User: The target is the flagellar basal body rod protein FlgB from Acidobacteriota.

Target sequence: MTQPSVTLNSLEAYLRLTSMREQVVTGNMANIDTPGYHTRDIDFSTELNRFLDAGSGDATVGATQQLHPASYEVASLLQRPDGNNVDLDREGTLLAELQLQHEMGVQLIKDRFHMILTAINGGGQ

Starting nanobody, numbered sequentially along the chain: QLQLVESGGGLVQAGGSMRLSCAASRNIINYGVGWHRQAPGKQRELVAKIMFFLTLYADSVKGRFTISRDNTKNTVYLQMNSLKVEDTAVYYCAAQRPNSDLQYWGQGTQVTVSS

Co-folded model of the target and the binder:
């Protein structure tokens, strides 16, 4: 199966989504002791695919500014007597995964710029 | 520590196809793995890279080359179609963790495209 080639706009959307989801996760962790608090998350795959489908083949600079992912309450987590359902092990694992995903996106942006610079220099006299 | 072994190179006629393989000695899920090439007298250039499910291609090979990964076999592939004489080079597999200067390189495999 051929994986799609990413554009700079899609890499920017990827990075912004990982950062937004990280903020939601850190918010959950900050509320570990808040009575009645319910864990929130962003459906990363759905939101990224929505952006990619809407902007397929378009490298317009303002496209990533339209990224408005919805957060939702995570059901099916063990709820404590005070109503709080935050699972710190889950949130910590997810945060580590998001940080790795963000670093991967940053590295690909670096690689893309290097390719561009090499093409410019290799085309010179 | 990490060892990479390329295979699949050889002689092919222009317009033909060839598939390169890069087998890693251990799990590479958290590595960016790229194919670089170096033609005689030219600088080594990155032609394709895969990191997780994201892929990147040099403009000179986009649409003709496809990089893919099989994490269960710790192997990365480069499918090269519509080969041109200009694609003649030694092809190297390289792996790098994000935000690390350390790259692991294979020994390279020769690809020769004849007219």

Advisor: All structures and outcomes here are computed predictions, not experimental measurements.

User: The first candidate combines K49S and L54Y in the binder's CDR2. Lys49 forms a salt bridge with target Asp111 and lies against Leu108, while binder Leu54 touches target Val6, Tyr14 and Leu108. Classify the pair as likely affinity-enhancing, affinity-reducing or neutral.

Advisor: Affinity-reducing, by prediction. No reliable pose emerges. Serine cannot keep the salt bridge and tyrosine may crowd the leucine's site, but their effects cannot be separated here. The starting nanobody remains the working design.

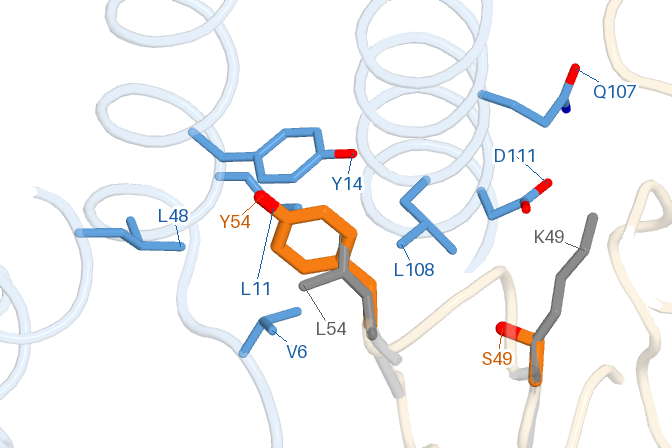
K49S and L54Y overlaid on the earlier pose near target Tyr14, Leu108 and Asp111, with old side chains gray, new ones orange and target residues blue. Only one of the repeated predictions is pictured each time, with dashes for its possible hydrogen bonds; the text counts only contacts that most of the models share.

User: Binder Thr55 hydrogen-bonds to the backbone of target Pro4 and Val6, and binder Tyr57 rests on target Ser5. Would T55N with Y57E disrupt binding?

Advisor: No, predicted binding looks undisturbed. Asn55 keeps the backbone bond to target Val6 and bonds to the backbone of Gln3, while Glu57 only grazes target Ser5, Arg112 and Met115. The surviving backbone pairing may explain the tolerance. Neither swap is kept.

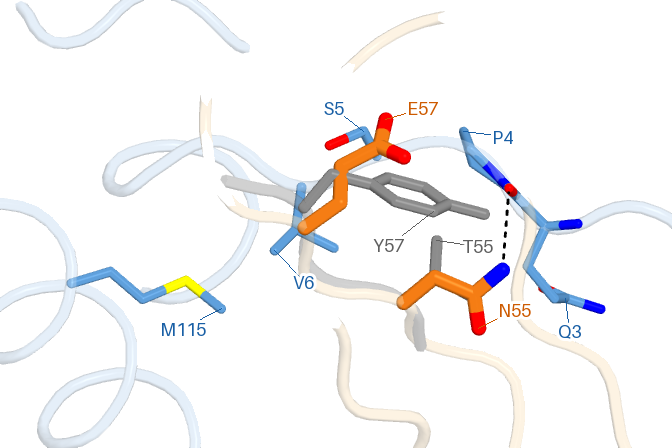
T55N and Y57E beside target Gln3, Pro4, Ser5, Val6 and Met115.

User: In which direction does L54F push binding, given the leucine's contacts with target Val6, Tyr14 and Leu108?

Advisor: Nowhere; the prediction stays about level. The pose is uncertain, so how the ring would sit is unknown. Leu54 stays.

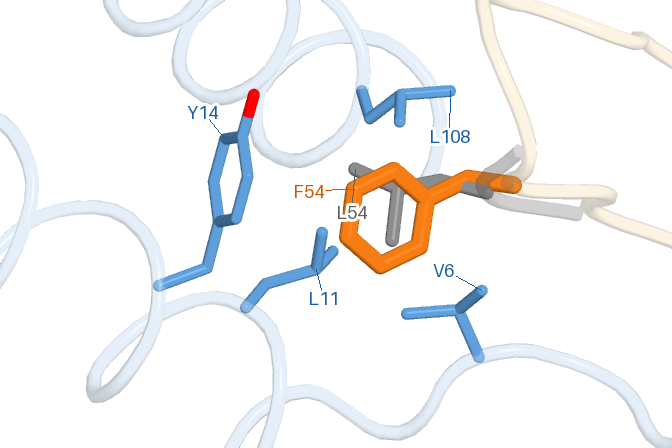
L54F among target Val6, Leu11, Tyr14 and Leu108.

User: Binder Ile50 just brushes target Gln3, whereas binder Leu56 sits against target Asp111, Arg112 and Met115. Should I50T with L56Y be considered a downgrade from the working design?

Advisor: Yes, a predicted downgrade, without a dependable structure. Tyrosine may be too bulky against the target helix, or threonine may support CDR2 less well.

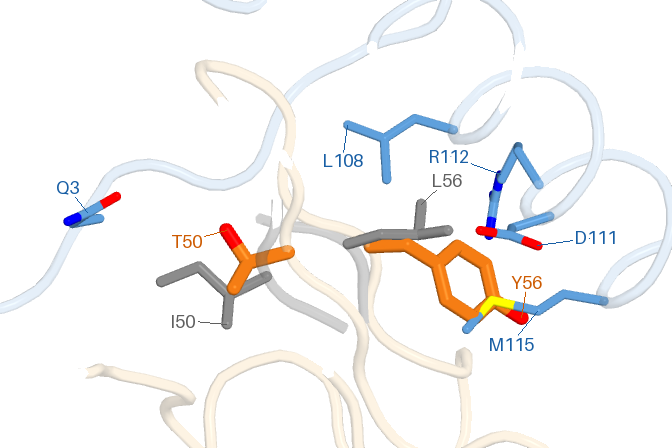
I50T and L56Y overlaid on the earlier pose near target Gln3, Asp111, Arg112 and Met115.

User: How would you classify I50L alone, at that same glancing contact with target Gln3?

Advisor: As affinity-reducing in the prediction. The new contacts are unresolved, and the old one explains little. Isoleucine's branching close to the backbone may help hold CDR2 in shape.

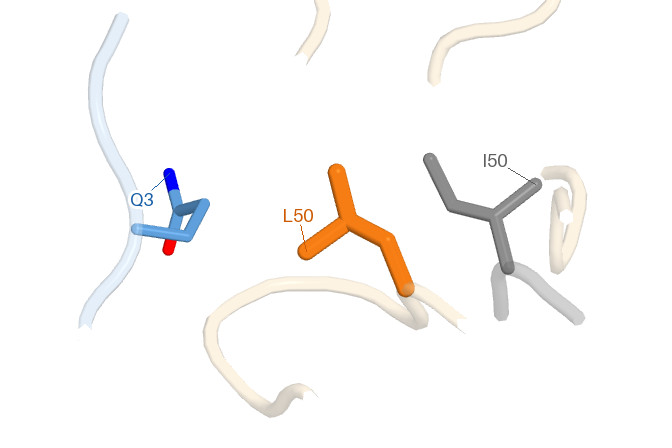
I50L next to target Gln3.

User: Pro98, in the binder's CDR3, lies on target Glu103 and Met104. Would P98Q together with I50L disrupt binding?

Advisor: Yes, binding is predicted to weaken, and the complex cannot be placed reliably. Because I50L is unfavorable by itself, this says little about the proline. Both original residues stay.

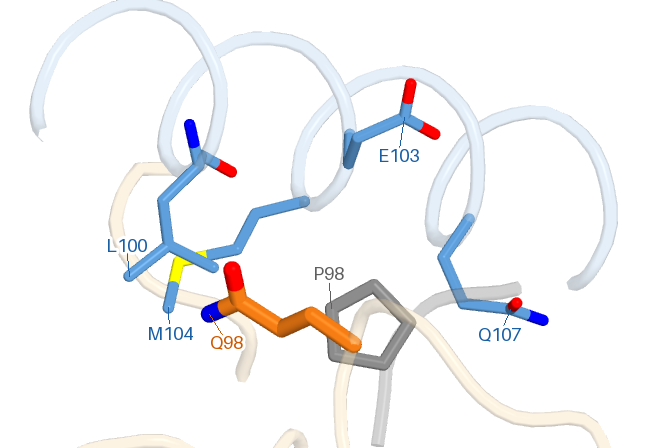
P98Q overlaid on the earlier pose near target Leu100, Glu103, Met104 and Gln107.

User: T55V replaces the binder threonine that bonds to the backbone of target Pro4 and Val6. Which way does it push binding?

Advisor: Upward, as modelled. Val55 gives up the bond to target Pro4, packs against Gln3 and keeps the backbone pairing with Val6. Binder Tyr57 also gains a backbone hydrogen bond with target Ser5. Valine resembles threonine in shape and favors an extended backbone, which may help this stretch lie along the target's N-terminal loop. T55V joins the working design.

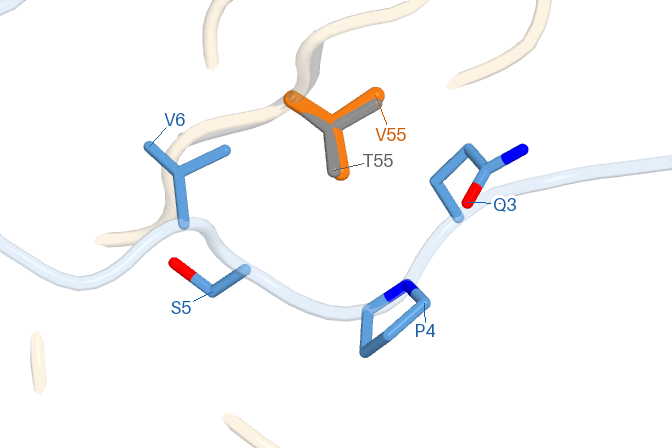
T55V alongside target Gln3, Pro4, Ser5 and Val6.

User: With Val55 in place, binder Leu54 still touches target Val6, Tyr14 and Leu108. Is L54F a downgrade in this setting?

Advisor: Yes, a computed downgrade, with no trustworthy pose. The same swap is neutral beside Thr55, so its cost appears to depend on context. Perhaps the arrangement around Val55 leaves less room for a ring.

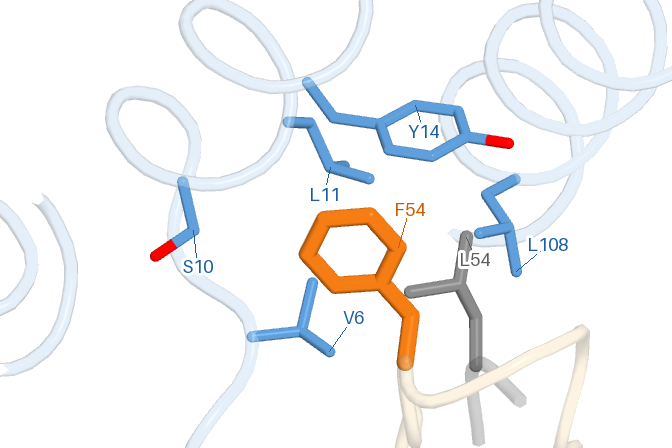
L54F with target Val6, Ser10, Leu11, Tyr14 and Leu108.

User: Binder Asn99, in CDR3, leans on target Glu103. Classify N99S combined with L54F.

Advisor: Affinity-reducing is the prediction, and the geometry is unsettled. L54F could account for the decline. Ser99 does not rescue it, but its own effect is unknown.

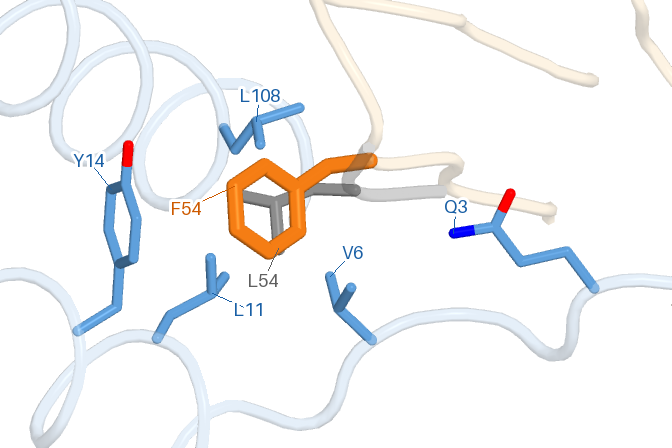
L54F near target Gln3, Val6, Leu11, Tyr14 and Leu108.

User: Binder Met51, in CDR2, reaches across target Met104, Gln107 and Leu108. Would M51S disrupt binding?

Advisor: No, modelled binding is about the same. Ser51 touches only target Leu108. Binder Phe52 also leaves target Met104, and binder Leu54 and Val55 lose their packing and backbone bond, respectively, with target Val6. The contacts do not explain why these losses cost so little. The working design keeps Met51.

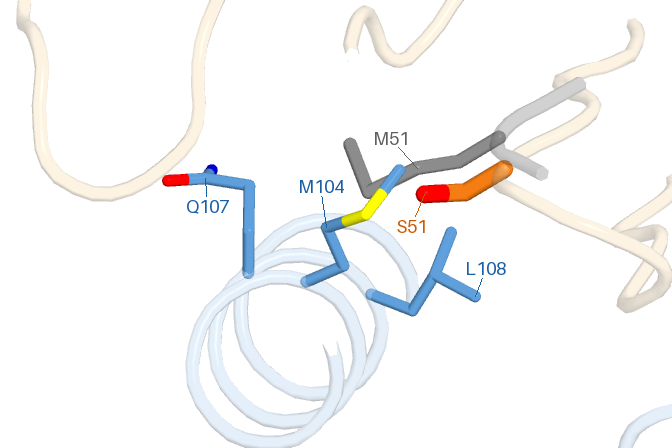
M51S facing target Met104, Gln107 and Leu108.

User: Binder Gln96, in CDR3, makes only faint contact with target Gln107. In which direction does Q96R plus L54F push binding?

Advisor: Steeply downward in the prediction, with no credible pose. The drop exceeds that of L54F alone, suggesting that arginine adds a penalty in this combination, perhaps through its length or charge.

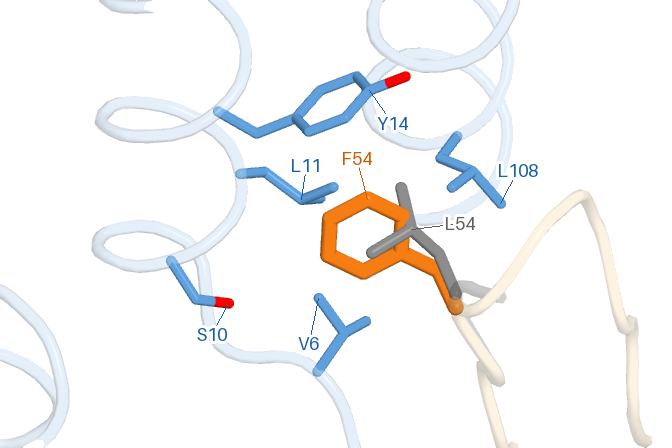
L54F shown against target Val6, Ser10, Leu11, Tyr14 and Leu108.

User: Binder Phe52, in CDR2, rests against target Met104. Should F52G count as a downgrade?

Advisor: No, a predicted upgrade. Gly52 hardly reaches target Met104, but binder Leu56 gains packing against target Leu108, and binder Gln96 against target Gln107. Removing the ring, or allowing a turn that suits glycine, may let other residues settle closer to the helix. A side chain can touch the target and still be a net cost. F52G is carried forward with T55V.

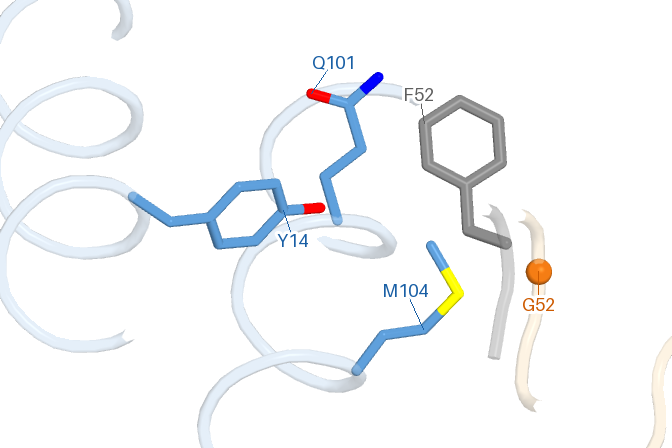
F52G near target Tyr14, Gln101 and Met104.

User: Binder Leu56 now contacts target Val6, Leu108, Asp111, Arg112 and Met115. Classify L56V.

Advisor: Strongly affinity-reducing, as computed. Val56 retains only target Leu108 and Met115. Binder Ala58 and Gln96 lose their packing on target Met115 and Gln107, respectively, although binder Tyr57 gains a backbone hydrogen bond with target Arg112. Valine is hydrophobic too, but seems too short to span the target's loop and helix.

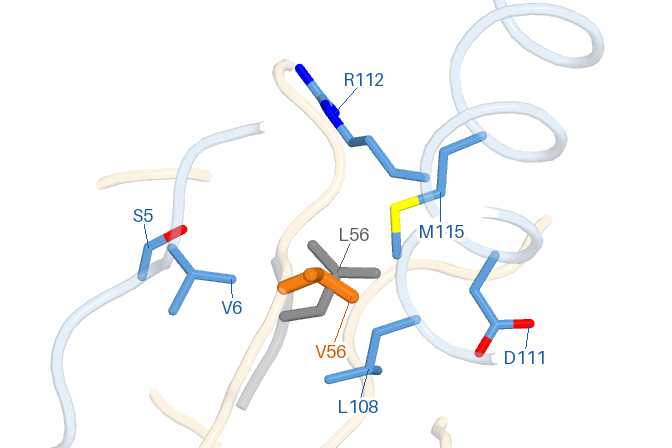
L56V among target Val6, Leu108, Asp111, Arg112 and Met115.

User: Binder Lys49 still lies against target Leu108 and pairs with Asp111. Would K49M disrupt binding?

Advisor: Yes, predicted binding is severely disrupted. There is no reliable structure to inspect, but methionine offers a similarly long side chain without the charge, which points to the salt bridge as the important feature.

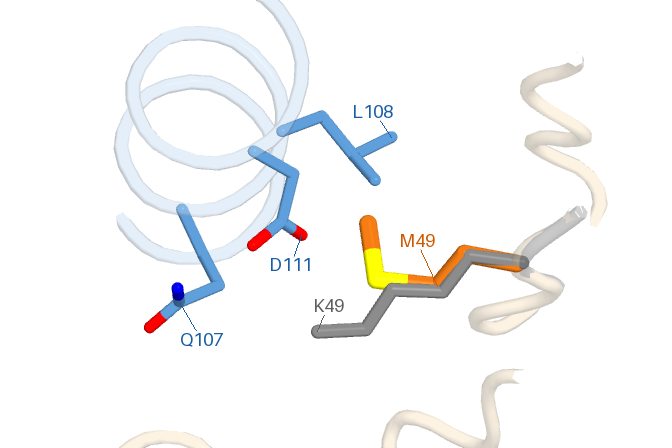
K49M overlaid on the earlier pose near target Gln107, Leu108 and Asp111.

User: Where does L54T push binding, replacing the binder leucine that meets target Val6, Tyr14 and Leu108?

Advisor: Far downward, by prediction, and the new contacts are uncertain. Threonine is shorter and more polar, so it probably covers this hydrophobic patch poorly. Together with the aromatic swaps, this suggests that both size and shape matter here.

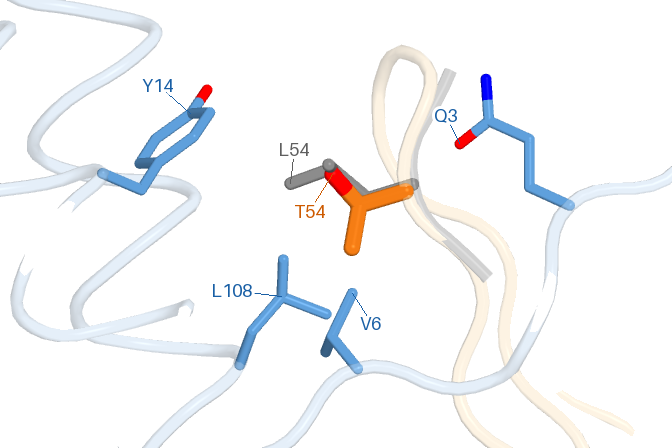
L54T beside target Gln3, Val6, Tyr14 and Leu108.

User: K49D puts aspartate in place of the binder lysine paired with target Asp111. Is that a downgrade from the working design?

Advisor: Yes, a large predicted downgrade, again without a settled pose. Aspartate would remove the salt bridge and bring like charges near each other. Every candidate lacking Lys49 fares worse, consistent with a need for its positive charge.

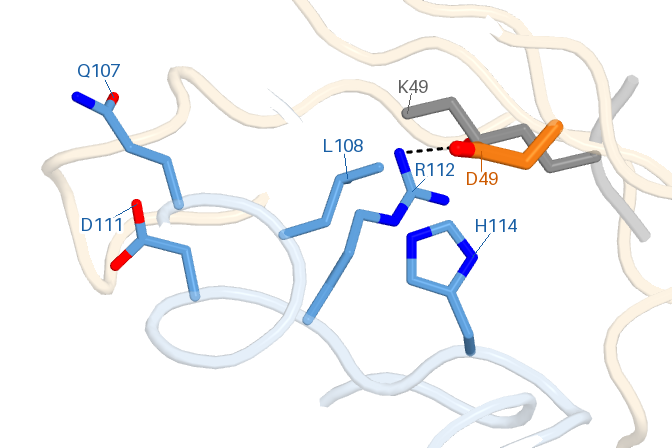
K49D near target Gln107, Leu108, Asp111, Arg112 and His114.

User: Binder Phe53, in CDR2, now only skims target Gln3 and Tyr14, and binder Ser100, in CDR3, lightly touches target Gln107. Classify F53T with S100N.

Advisor: Affinity-enhancing, according to the prediction. Thr53 makes a backbone hydrogen bond with target Gln3, while Asn100 stays at the fringe of target Gln107. Trading an underused ring for a small polar residue may suit the target's loop, but neither swap appears alone, so the credit belongs to the pair. Both are kept.

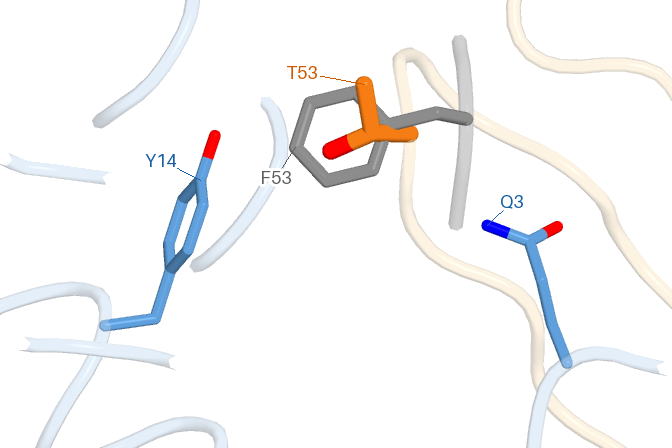
F53T beside target Gln3 and Tyr14.

User: Which design ranks best overall?

Advisor: The one carrying F52G, F53T, T55V and S100N. Its predicted binding is far better than that of the starting nanobody, with moderate confidence in the modelled interface.

Its sequence: QLQLVESGGGLVQAGGSMRLSCAASRNIINYGVGWHRQAPGKQRELVAKIMGTLVLYADSVKGRFTISRDNTKNTVYLQMNSLKVEDTAVYYCAAQRPNNDLQYWGQGTQVTVSS

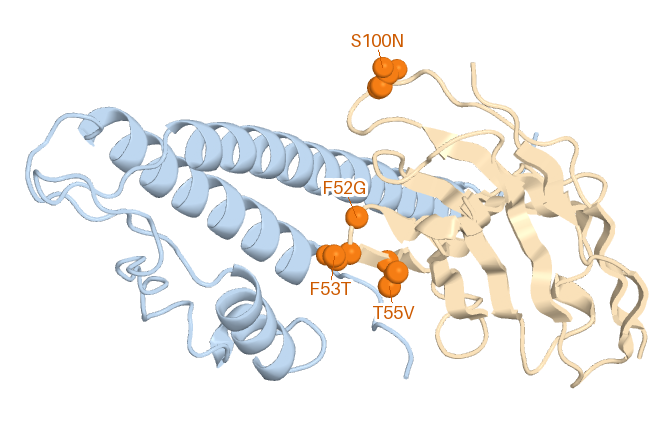
The whole final complex, with the target pale blue, the binder pale orange and the side chains that differ from the start as orange spheres.

User: What does this target want from a binder?

Advisor: The predictions favor a CDR2 that engages both the target's N-terminal loop and its helical face from Met104 to Met115. On the binder, that means a positive lysine at 49 for target Asp111, a leucine at 54 for the hydrophobic patch of target Val6, Tyr14 and Leu108, and a leucine at 56 long enough to reach both loop and helix. They also favor valine at 55, whose backbone pairs with target Val6, glycine at 52, and Thr53 with Asn100 as a pair.

Around this core, binder Asp59 forms a salt bridge with target Arg112, and binder Gln96, Pro98 and Asn99 meet the target helix from Leu100 to Lys110, though no swap isolates their contributions. Binder positions 51 and 57 appear more tolerant.

The predictions argue against removing or reversing the charge at 49, replacing Ile50, putting a small polar residue or an aromatic ring at 54, and shortening Leu56.